The target is a fimbrial-type adhesion domain-containing protein from Pseudomonadota.

Target sequence: MMSVSVTSTAITTLACTTPDVIVPLGSHAATEMGSMGSTTVAVNFHISMNNCPAGLGTGIGGITTVLPAIQYRIDAATTVANSAQSVVTLDSSSSATGVGVQLLDGNGAVMPLATYKTFSGYDTTNGGSYIIPFKARYYRTGNITPGSANTSMTFTMLYQ

Starting minibinder: VKNGPRNYIIFFGPADFGDKKEIYEILKKSSKKMYEHYKDKMSPEAFKELKKQLEEELEEAKQ

Predicted structure:
């Protein structure tokens, strides 16, 4: 009998593939944001979930749903500057001050961080490929000083 | 049946705040720190796209 060693990569469940996402936010002047809580114009982006499997399988009693839902959440990779507004600070490689990045859902409402949401478009019978739309914008948190203004977040999928 | 979570990066940038005269130097000075910070945090394809976006920003800032 040959034993197989399992590594952390070997225990990863095969599921949808999701590319890492680059969201260019561009160059801005402090004059675009005249007061506390001012924002730049929102930039649309989306997260792709490619080749998601069907959620059906066999169990006791025949065909059953074994993956009834796909859930997702977005977490800050930096400090949360304003949790009610989903604003995160710039990363440590950045040099601007007085701004953070606000996460919005595809309709422009605040998208809560660190919270699982059910993806409503999942076809458990057939699987498929999907997108989740979002928006992002700068959000003034203090007096703005010039500099680079980058940050990151983590997208997490959970299959149930 | 429960499947484990999978994690992906969303990078917001390259981006800056500054006036036209400052943008080129801001982007140029920050590029090394940004590359070192992200080279091991995203897929090679995404990192290549990040570099392309920064190069486009630098070229635009020269004008």
């Amino acid at each position: 009998m040959m034993s197989v060693s399992v590594t952390s990569t070997a225990i990863t469940t095969l599921a949808c593939t999701t590319p890492d996402v680059i969201v260019p936010l561009g160059s801005h002047a402090a004059t675009e944001m005249g007061s506390m809580g001012s924002t730049t114009v929102a930039v649309n982006f989306h997260i792709s979930m490619n080749n998601c499997p069907a959620g059906l399988g066999t169990g006791i009693g025949g065909i059953t749903t074994v993956l009834p839902a796909i859930q997702y959440r977005i977490d800050a990779a930096t400090t949360v500057a304003n949790s009610a507004q989903s604003v995160v600070t710039l990363d440590s490689s950045s040099s601007a001050t007085g701004v953070g990045v606000q996460l919005l859902d595809g309709n422009g409402a605040v998208m809560p961080l660190a919270t699982y949401k059910t993806f409503s478009g999942y076809d458990t019978t057939n699987g498929g490929s999907y997108i989740i739309p979002f928006k992002a914008r700068y959000y003034r948190t203090g007096n703005i000083t010039p500099g680079s203004a980058n940050t990151s977040m983590t997208f997490t999928m959970l299959y149930q | 049946v429960k499947n484990g979570p999978r994690n992906y990066i969303i990078f917001f940038g390259p981006a800056d705040f500054g006036d036209k005269k400052e943008i080129y130097e801001i982007l140029k000075k920050s590029s090394k720190k940004m590359y070192e910070h992200y080279k091991d945090k995203m897929s090679p394809e995404a990192f290549k796209e990040l570099k392309k976006q920064l190069e486009e920003e630098l070229e635009e800032a020269k004008q």

Every structure and binding outcome here is a computer prediction, not a measurement.

## Mutant 1

We begin with three binder swaps: Phe17Met, Ala46Val and Glu57Leu. Phe17, in a loop, nestles among the target's Met33, Val99, Tyr138 and Ile144, while the other two, on the second helix, only graze the target. This mutant is predicted to bind far less avidly, so the start remains our working design.

The binder shifts: Met17 reaches only the target's Pro146 and Gly147, Val46 meets Asp20, and Leu57 has no steady partner. Losing the ring's hydrophobic contacts may matter, but we cannot separate the swaps.

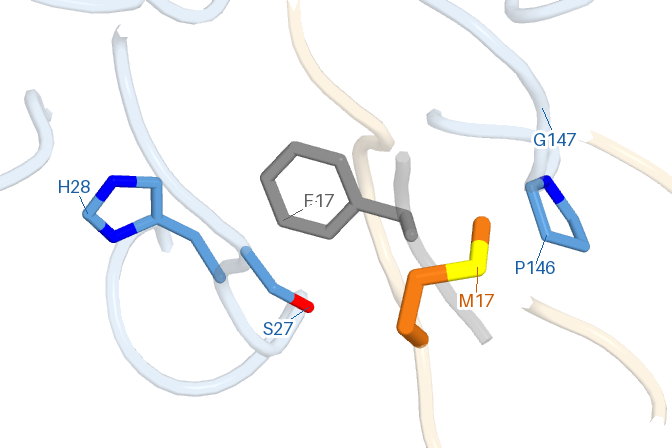
Phe17Met near the target's Pro146 and Gly147, with the old binder overlaid on the new pose, the old side chain gray, the new one orange and target residues blue. In every panel, a dashed line is a polar contact in that particular model; the text goes by what most predictions agree on, which may be fewer bonds.

## Mutant 2

Next come Arg6Leu and Ala15Pro. Arg6, on the binder's strand, pairs its backbone with the target's Met157, and Ala15, in the loop, hydrogen-bonds to Ala149 and Asn150. After these swaps, the binder is predicted to bind more loosely, and we drop them.

In a shifted pose, Leu6 touches the target's Thr154, and Pro15 touches Gly147 and Ser148. Proline has no amide hydrogen to donate, which could disrupt the loop's pairing.

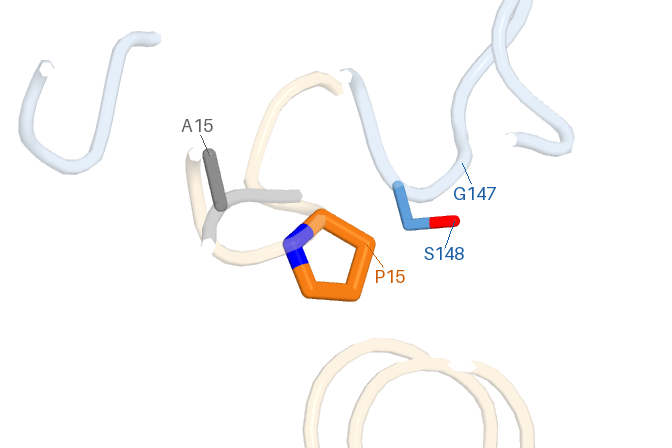
Ala15Pro by the target's Gly147 and Ser148, old binder overlaid.

## Mutant 3

Now take Asp19Pro and His37Leu. Asp19, in the loop, has no steady partner, and His37, on the first helix, touches the target's Ser93. From what the model says, the pair likely enhances binding, and this becomes the working design.

Pro19 rests against the target's Pro146 and Leu37 against Asp91, while the binder's Pro14 and Tyr38 gain hydrogen bonds. Proline may steady the loop, though neither swap is tested alone.

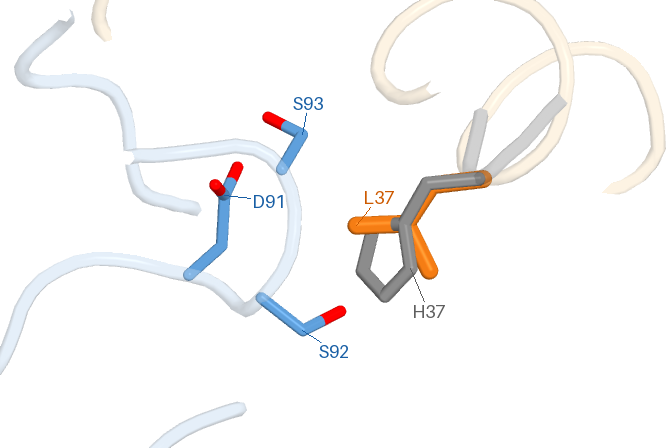
His37Leu beside the target's Asp91, Ser92 and Ser93.

## Mutant 4

Here we have Phe11Ile and Met42Tyr. Phe11 pairs its backbone with the target's Val21 and Val23 and leans on Ile22 and Asn150; Met42, between the helices, touches Asp20 and Ile22. The expected effect on affinity is strongly detrimental, so neither stays.

Ile11 merely brushes the target, and Tyr42 keeps only Ile22. Lost strand pairing is a plausible cause.

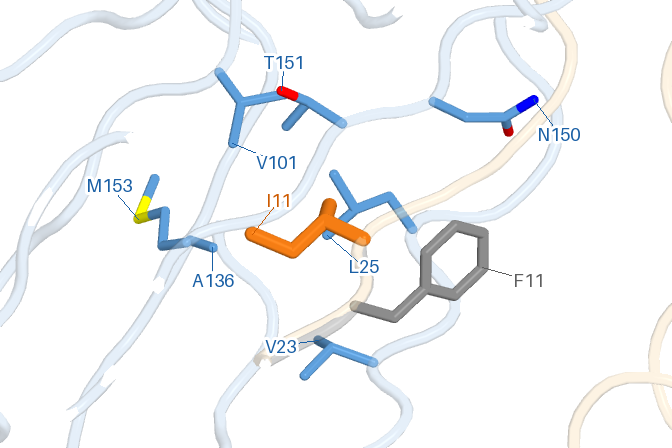
Phe11Ile near the target's Val23, Asn150 and Thr151.

## Mutant 5

Consider Asp16Ala alone. This loop aspartate hydrogen-bonds to the target's Ser27 and, through its backbone, to Gly26 and His28. The swap is predicted to disfavor complex formation, and we set it aside.

Ala16 lands on the target's Tyr138 as the binder shifts. In this particular design, the aspartate may help position the loop.

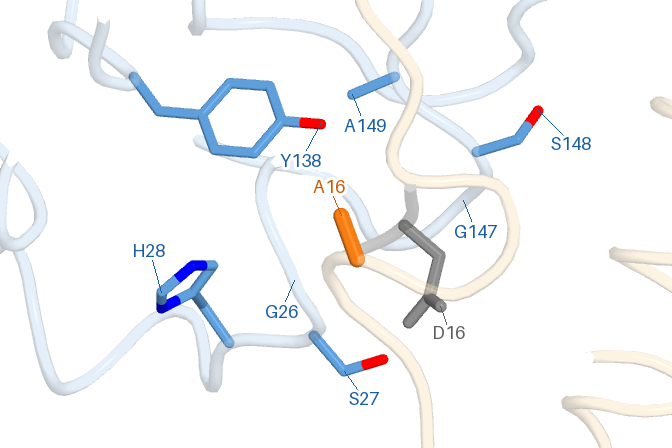
Asp16Ala with the target's Gly26, Ser27, His28 and Tyr138.

## Mutant 6

We turn to Phe17Ile, replacing the ring that sits among the target's Met33, Val99, Tyr138 and Ile144. With this swap, predicted affinity falls, and the working design stands.

The pose moves, leaving Ile17 against only the target's Ala29. Isoleucine is hydrophobic too, but in this setting it apparently fails to seat the loop.

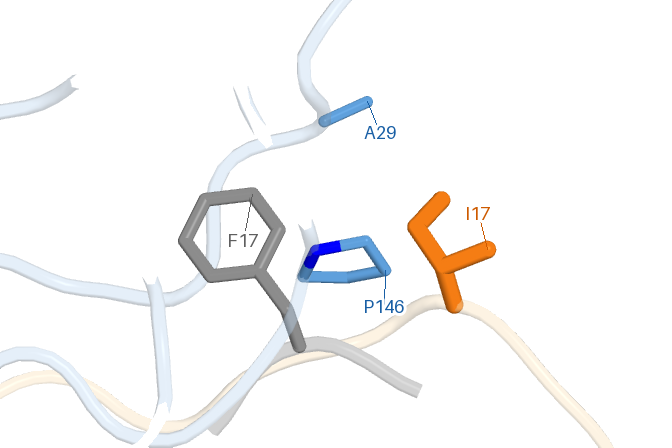
Phe17Ile near the target's Ala29 and Pro146, old binder overlaid.

## Mutant 7

This one combines Pro5Trp, Phe12Ser and Phe17Trp. Pro5 skims the target just before the binder's strand, Phe12 fills a pocket lined by the target's Val23, Leu25, Phe45, Val101 and Met153, and Phe17 occupies its hydrophobic patch. The mutant is expected to bind less avidly than the working design, which we keep.

Trp5 pairs with the target's Met157, Ser12 makes only backbone bonds, and Trp17 moves to Thr145 and Pro146. Vacating both hydrophobic sites probably contributes.

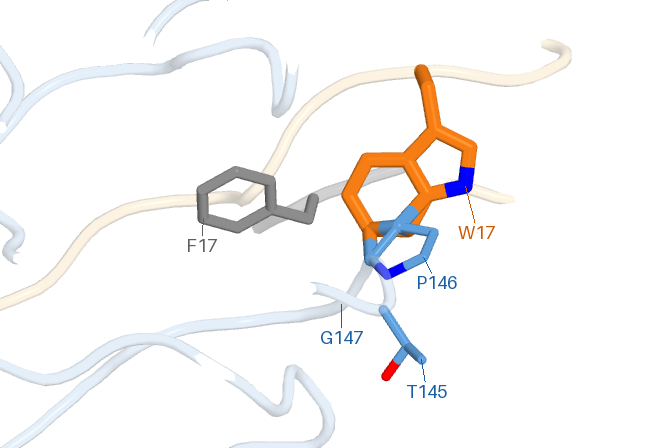
Phe17Trp by the target's Thr145, Pro146 and Gly147, old binder overlaid.

## Mutant 8

Now for Arg6Gln and Leu37Thr. Arg6 touches the target's Ala15 and pairs with Met157, while Leu37 rests on Asp91. After these swaps, the binder is predicted to bind much as before, and we do not adopt them.

Gln6 keeps the backbone bond, which needs no particular side chain, and Thr37 only grazes the target's Ser92 and Ser93. Both positions appear fairly tolerant.

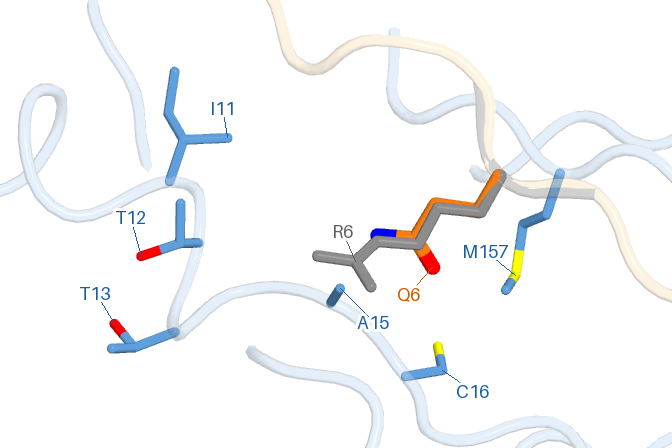
Arg6Gln near the target's Ala15 and Met157.

## Mutant 9

Phe12Ala replaces the strand residue that fills the pocket around the target's Phe45 and Val101. By the model's account, it likely diminishes binding, so Phe12 stays.

Ala12 bonds through its backbone to the target's Val23 and Leu25, where Phe12 paired with Thr151. A methyl group cannot fill the pocket, and the strand seems to slip out of register.

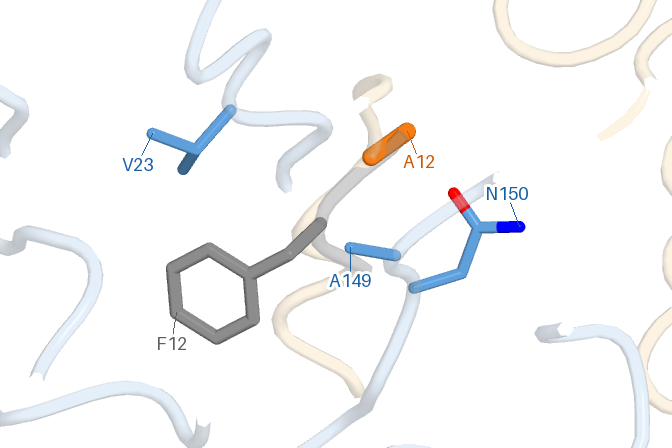
Phe12Ala near the target's Val23, Ala149 and Asn150, old binder overlaid.

## Mutant 10

Just past the strand, we try Gly13Tyr. The glycine makes a backbone bond to the target's Val23. The expected effect on affinity is detrimental, and we keep glycine.

Tyr13 finds the target's His28, Tyr138 and Ala149, but the binder shifts, and its Arg6 and Asn7 lose hydrogen bonds. Making room for the ring probably costs more than the new contacts repay.

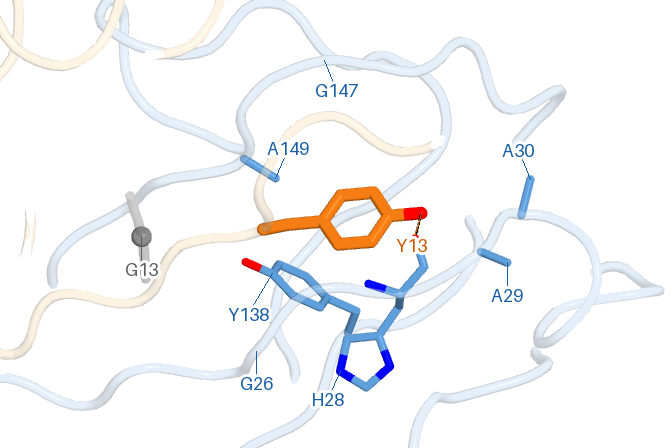
Gly13Tyr among the target's His28, Tyr138 and Ala149, old binder overlaid.

## Mutant 11

Phe17Tyr adds a hydroxyl to the ring lying by the target's Met33, Val99 and Ile144. It is expected to disfavor complex formation, so it is not carried forward.

In the shifted pose, Tyr17 touches the target's Ser27 and Ala29. The hydrophobic patch may have no good place for a polar tip.

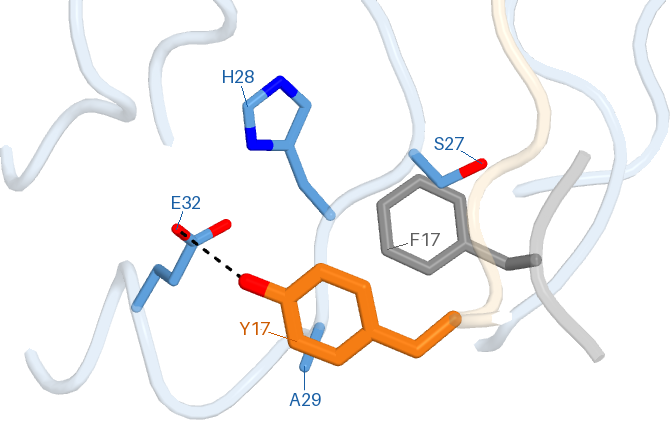
Phe17Tyr beside the target's Ser27, His28 and Ala29, old binder overlaid.

## Mutant 12

Back on the strand is Ile10Thr. Ile10 lodges against the target's Phe45, Ile47, Ile74 and Phe155 and pairs with Met153. Through this swap, computed affinity falls, and isoleucine stays.

Thr10 loses that packing and pairs instead with the target's Val21 and Val23. Threonine is also branched, but presumably too small and polar for this oily site.

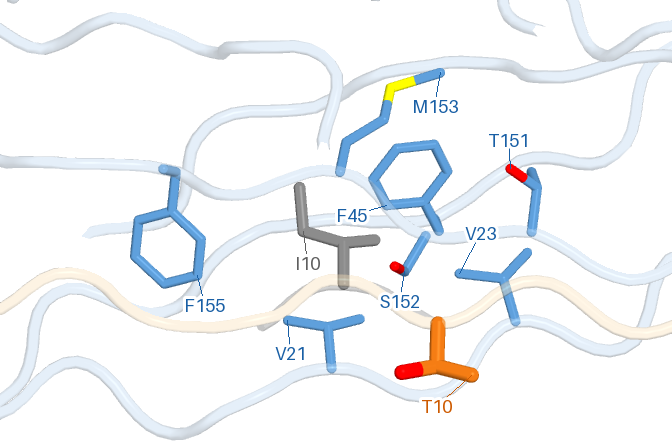
Ile10Thr with the target's Val21, Val23, Phe45 and Phe155.

## Mutant 13

Now we combine Arg6Asp, Ile9Val and Phe17Ile. Arg6 pairs with the target's Met157, Ile9 bonds to Asp20 and Val21 and touches Ser152, and Phe17 sits in its patch. This mutant is predicted to bind more avidly, and it becomes the working design.

Asp6 adds packing on the target's Met157, Val9 keeps its backbone bonds, and Ile17 meets Ala30, Ala96 and Tyr138 while holding the bond to Gly147. Phe17Ile alone lowered predicted affinity, so one or both strand swaps seem to help, though the contacts don't show how.

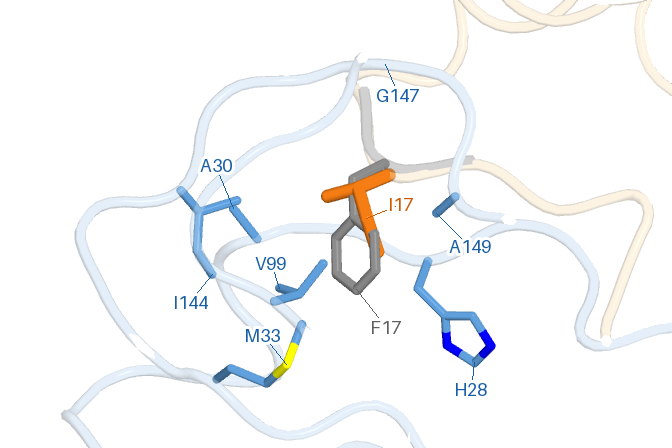
Phe17Ile among the target's His28, Ala30, Gly147 and Ala149.

## Mutant 14

Next are Val9Ala and Ile17Ser. Val9 lies against the target's Asp20, and Ile17 against Ala30, Ala96 and Tyr138. After these swaps, the binder is expected to bind far more loosely, and we discard both.

The model cannot place this binder reliably, so we have no contacts to read. Trimming two hydrophobic side chains together may remove too much support.

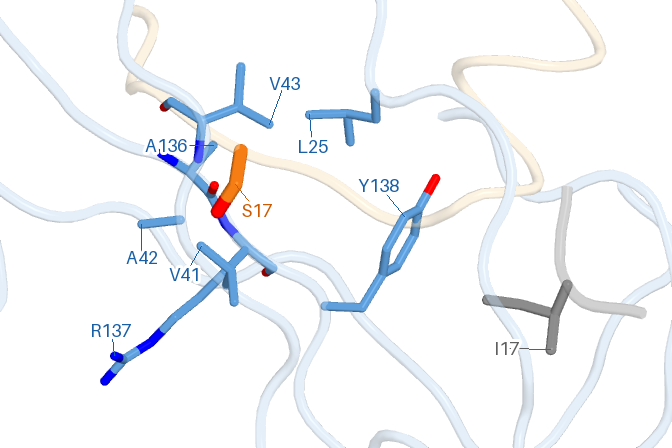
Ile17Ser near the target's Leu25 and Tyr138, with the mutant laid onto the earlier design's pose.

## Mutant 15

Take Gly18Phe, Tyr38Ser and Ser43Gly together. Gly18 pairs with the target's His28, Tyr38 on the first helix hydrogen-bonds to Asp91 and Ser152, and Ser43, between the helices, bonds through its backbone to Asp20. The model suggests that the trio greatly diminishes binding, so none is kept.

Again no trustworthy pose emerges. Crowding the loop and losing the tyrosine's bonds are both possible causes.

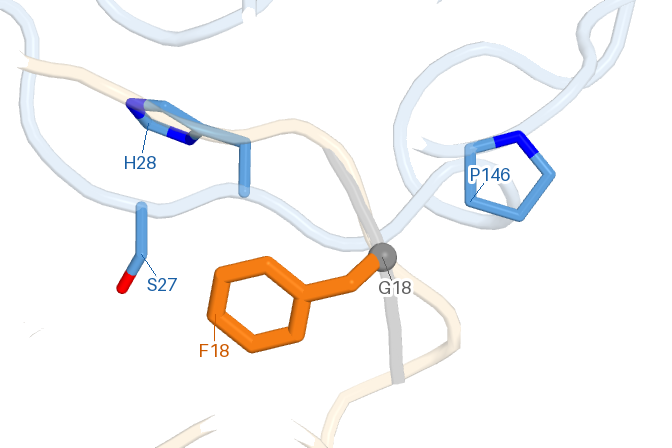
Gly18Phe near the target's Ser27, His28 and Pro146.

## Mutant 16

Phe12Ile revisits the strand residue buried against the target's Leu25, Phe45, Val101 and Met153. The expected effect on affinity is strongly detrimental, and the working design stands.

Ile12 touches the target's Pro24 and pairs with Val23 and Leu25, leaving the pocket. Serine and alanine left it too, so the site seems to need the size and flat shape of a ring.

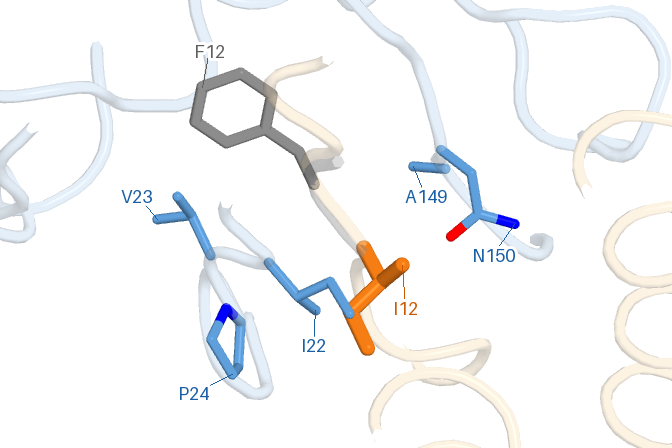
Phe12Ile by the target's Val23 and Pro24, old binder overlaid.

## Mutant 17

Gly18Trp changes the loop glycine whose backbone pairs with the target's His28. It is predicted to disfavor complex formation strongly, and we keep glycine.

Trp18 loses that bond and only skims the target's Pro146. As with Gly18Phe, the loop may lack room for a ring, or need a backbone shape that glycine adopts easily.

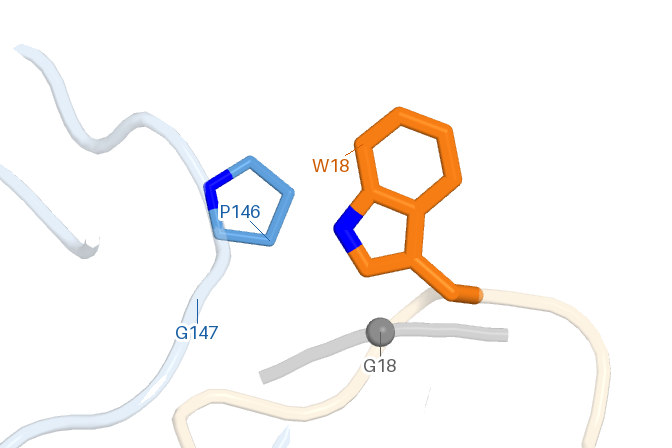
Gly18Trp near the target's Pro146 and Gly147, old binder overlaid.

## Mutant 18

On the second helix, Glu49Arg reverses the charge of a residue resting on the target's Ile22. With this swap, predicted affinity holds steady, and the working design is unchanged.

Arg49 keeps that contact and adds a hydrogen bond to the backbone of the target's Asp20, while the binder's Pro14 loses one. Either long side chain can probably cover Ile22.

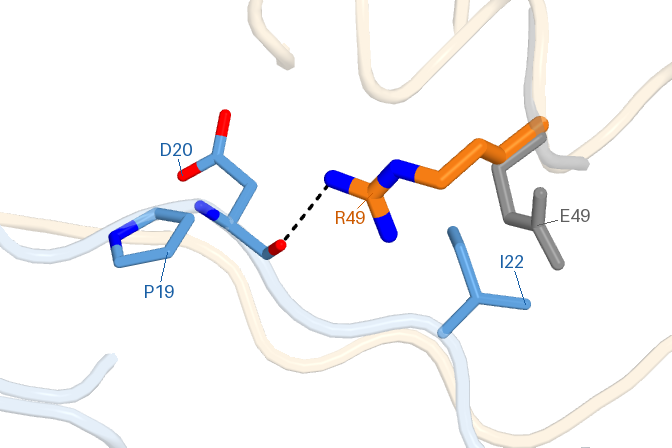
Glu49Arg beside the target's Asp20 and Ile22.

## Mutant 19

We return to Asp16Ala, now in the design carrying Asp6, Val9 and Ile17. Asp16 again bonds to the target's Gly26, Ser27 and His28. The mutant is expected to bind more avidly than the working design, and we adopt it.

Ala16 holds the target's Ser27 and His28 through its backbone, Ile17 gains His28, and the binder's Ile23 reaches Ser27. Earlier, this swap shifted the pose and lowered predicted affinity. Perhaps the loop now sits well enough to do without the aspartate.

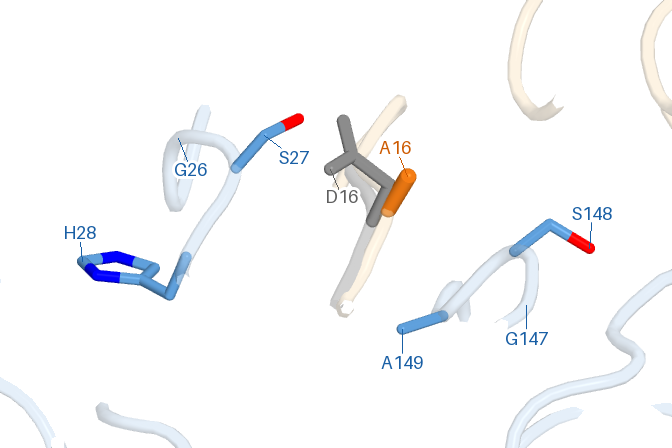
Asp16Ala with the target's Gly26, Ser27 and His28.

## What this target wants

Mutant 19 is the best design overall, carrying Arg6Asp, Ile9Val, Asp16Ala, Phe17Ile, Asp19Pro and His37Leu. Its interface is confidently modelled, and it is predicted to bind far better than the start.

Final sequence: VKNGPDNYVIFFGPAAIGPKKEIYEILKKSSKKMYELYKDKMSPEAFKELKKQLEEELEEAKQ

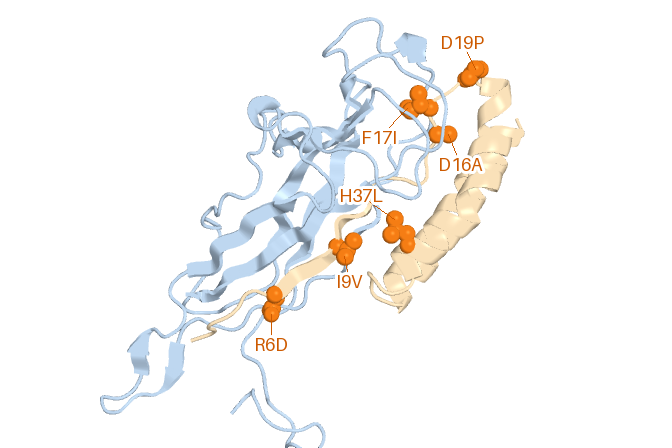
The final complex, with the target pale blue, the binder pale orange and the side chains that differ from the start as orange spheres.

The predictions favor a binder strand, residues 6 to 12, that pairs with the target's Val21 and Val23 on one side and Thr151 through Met157 on the other. It needs a sizeable hydrophobic side chain at Ile10 and an aromatic ring at Phe12. Phe11 and Tyr38 look worth keeping, though neither is changed alone.

In the binder's loop, the predictions favor glycine at 13 and 18, alanine at 15, and a nonpolar residue at 17 against the target's Tyr138. Ala16 and Ile17 are favored only alongside the other swaps, and Pro19 may help. Positions 6, 37 and 49 appear more forgiving.

Avoid shrinking the strand's buried side chains, putting polar groups into the hydrophobic sites, or replacing the loop glycines with rings. Above all, the predictions favor keeping strand and loop in register, even over gaining new contacts.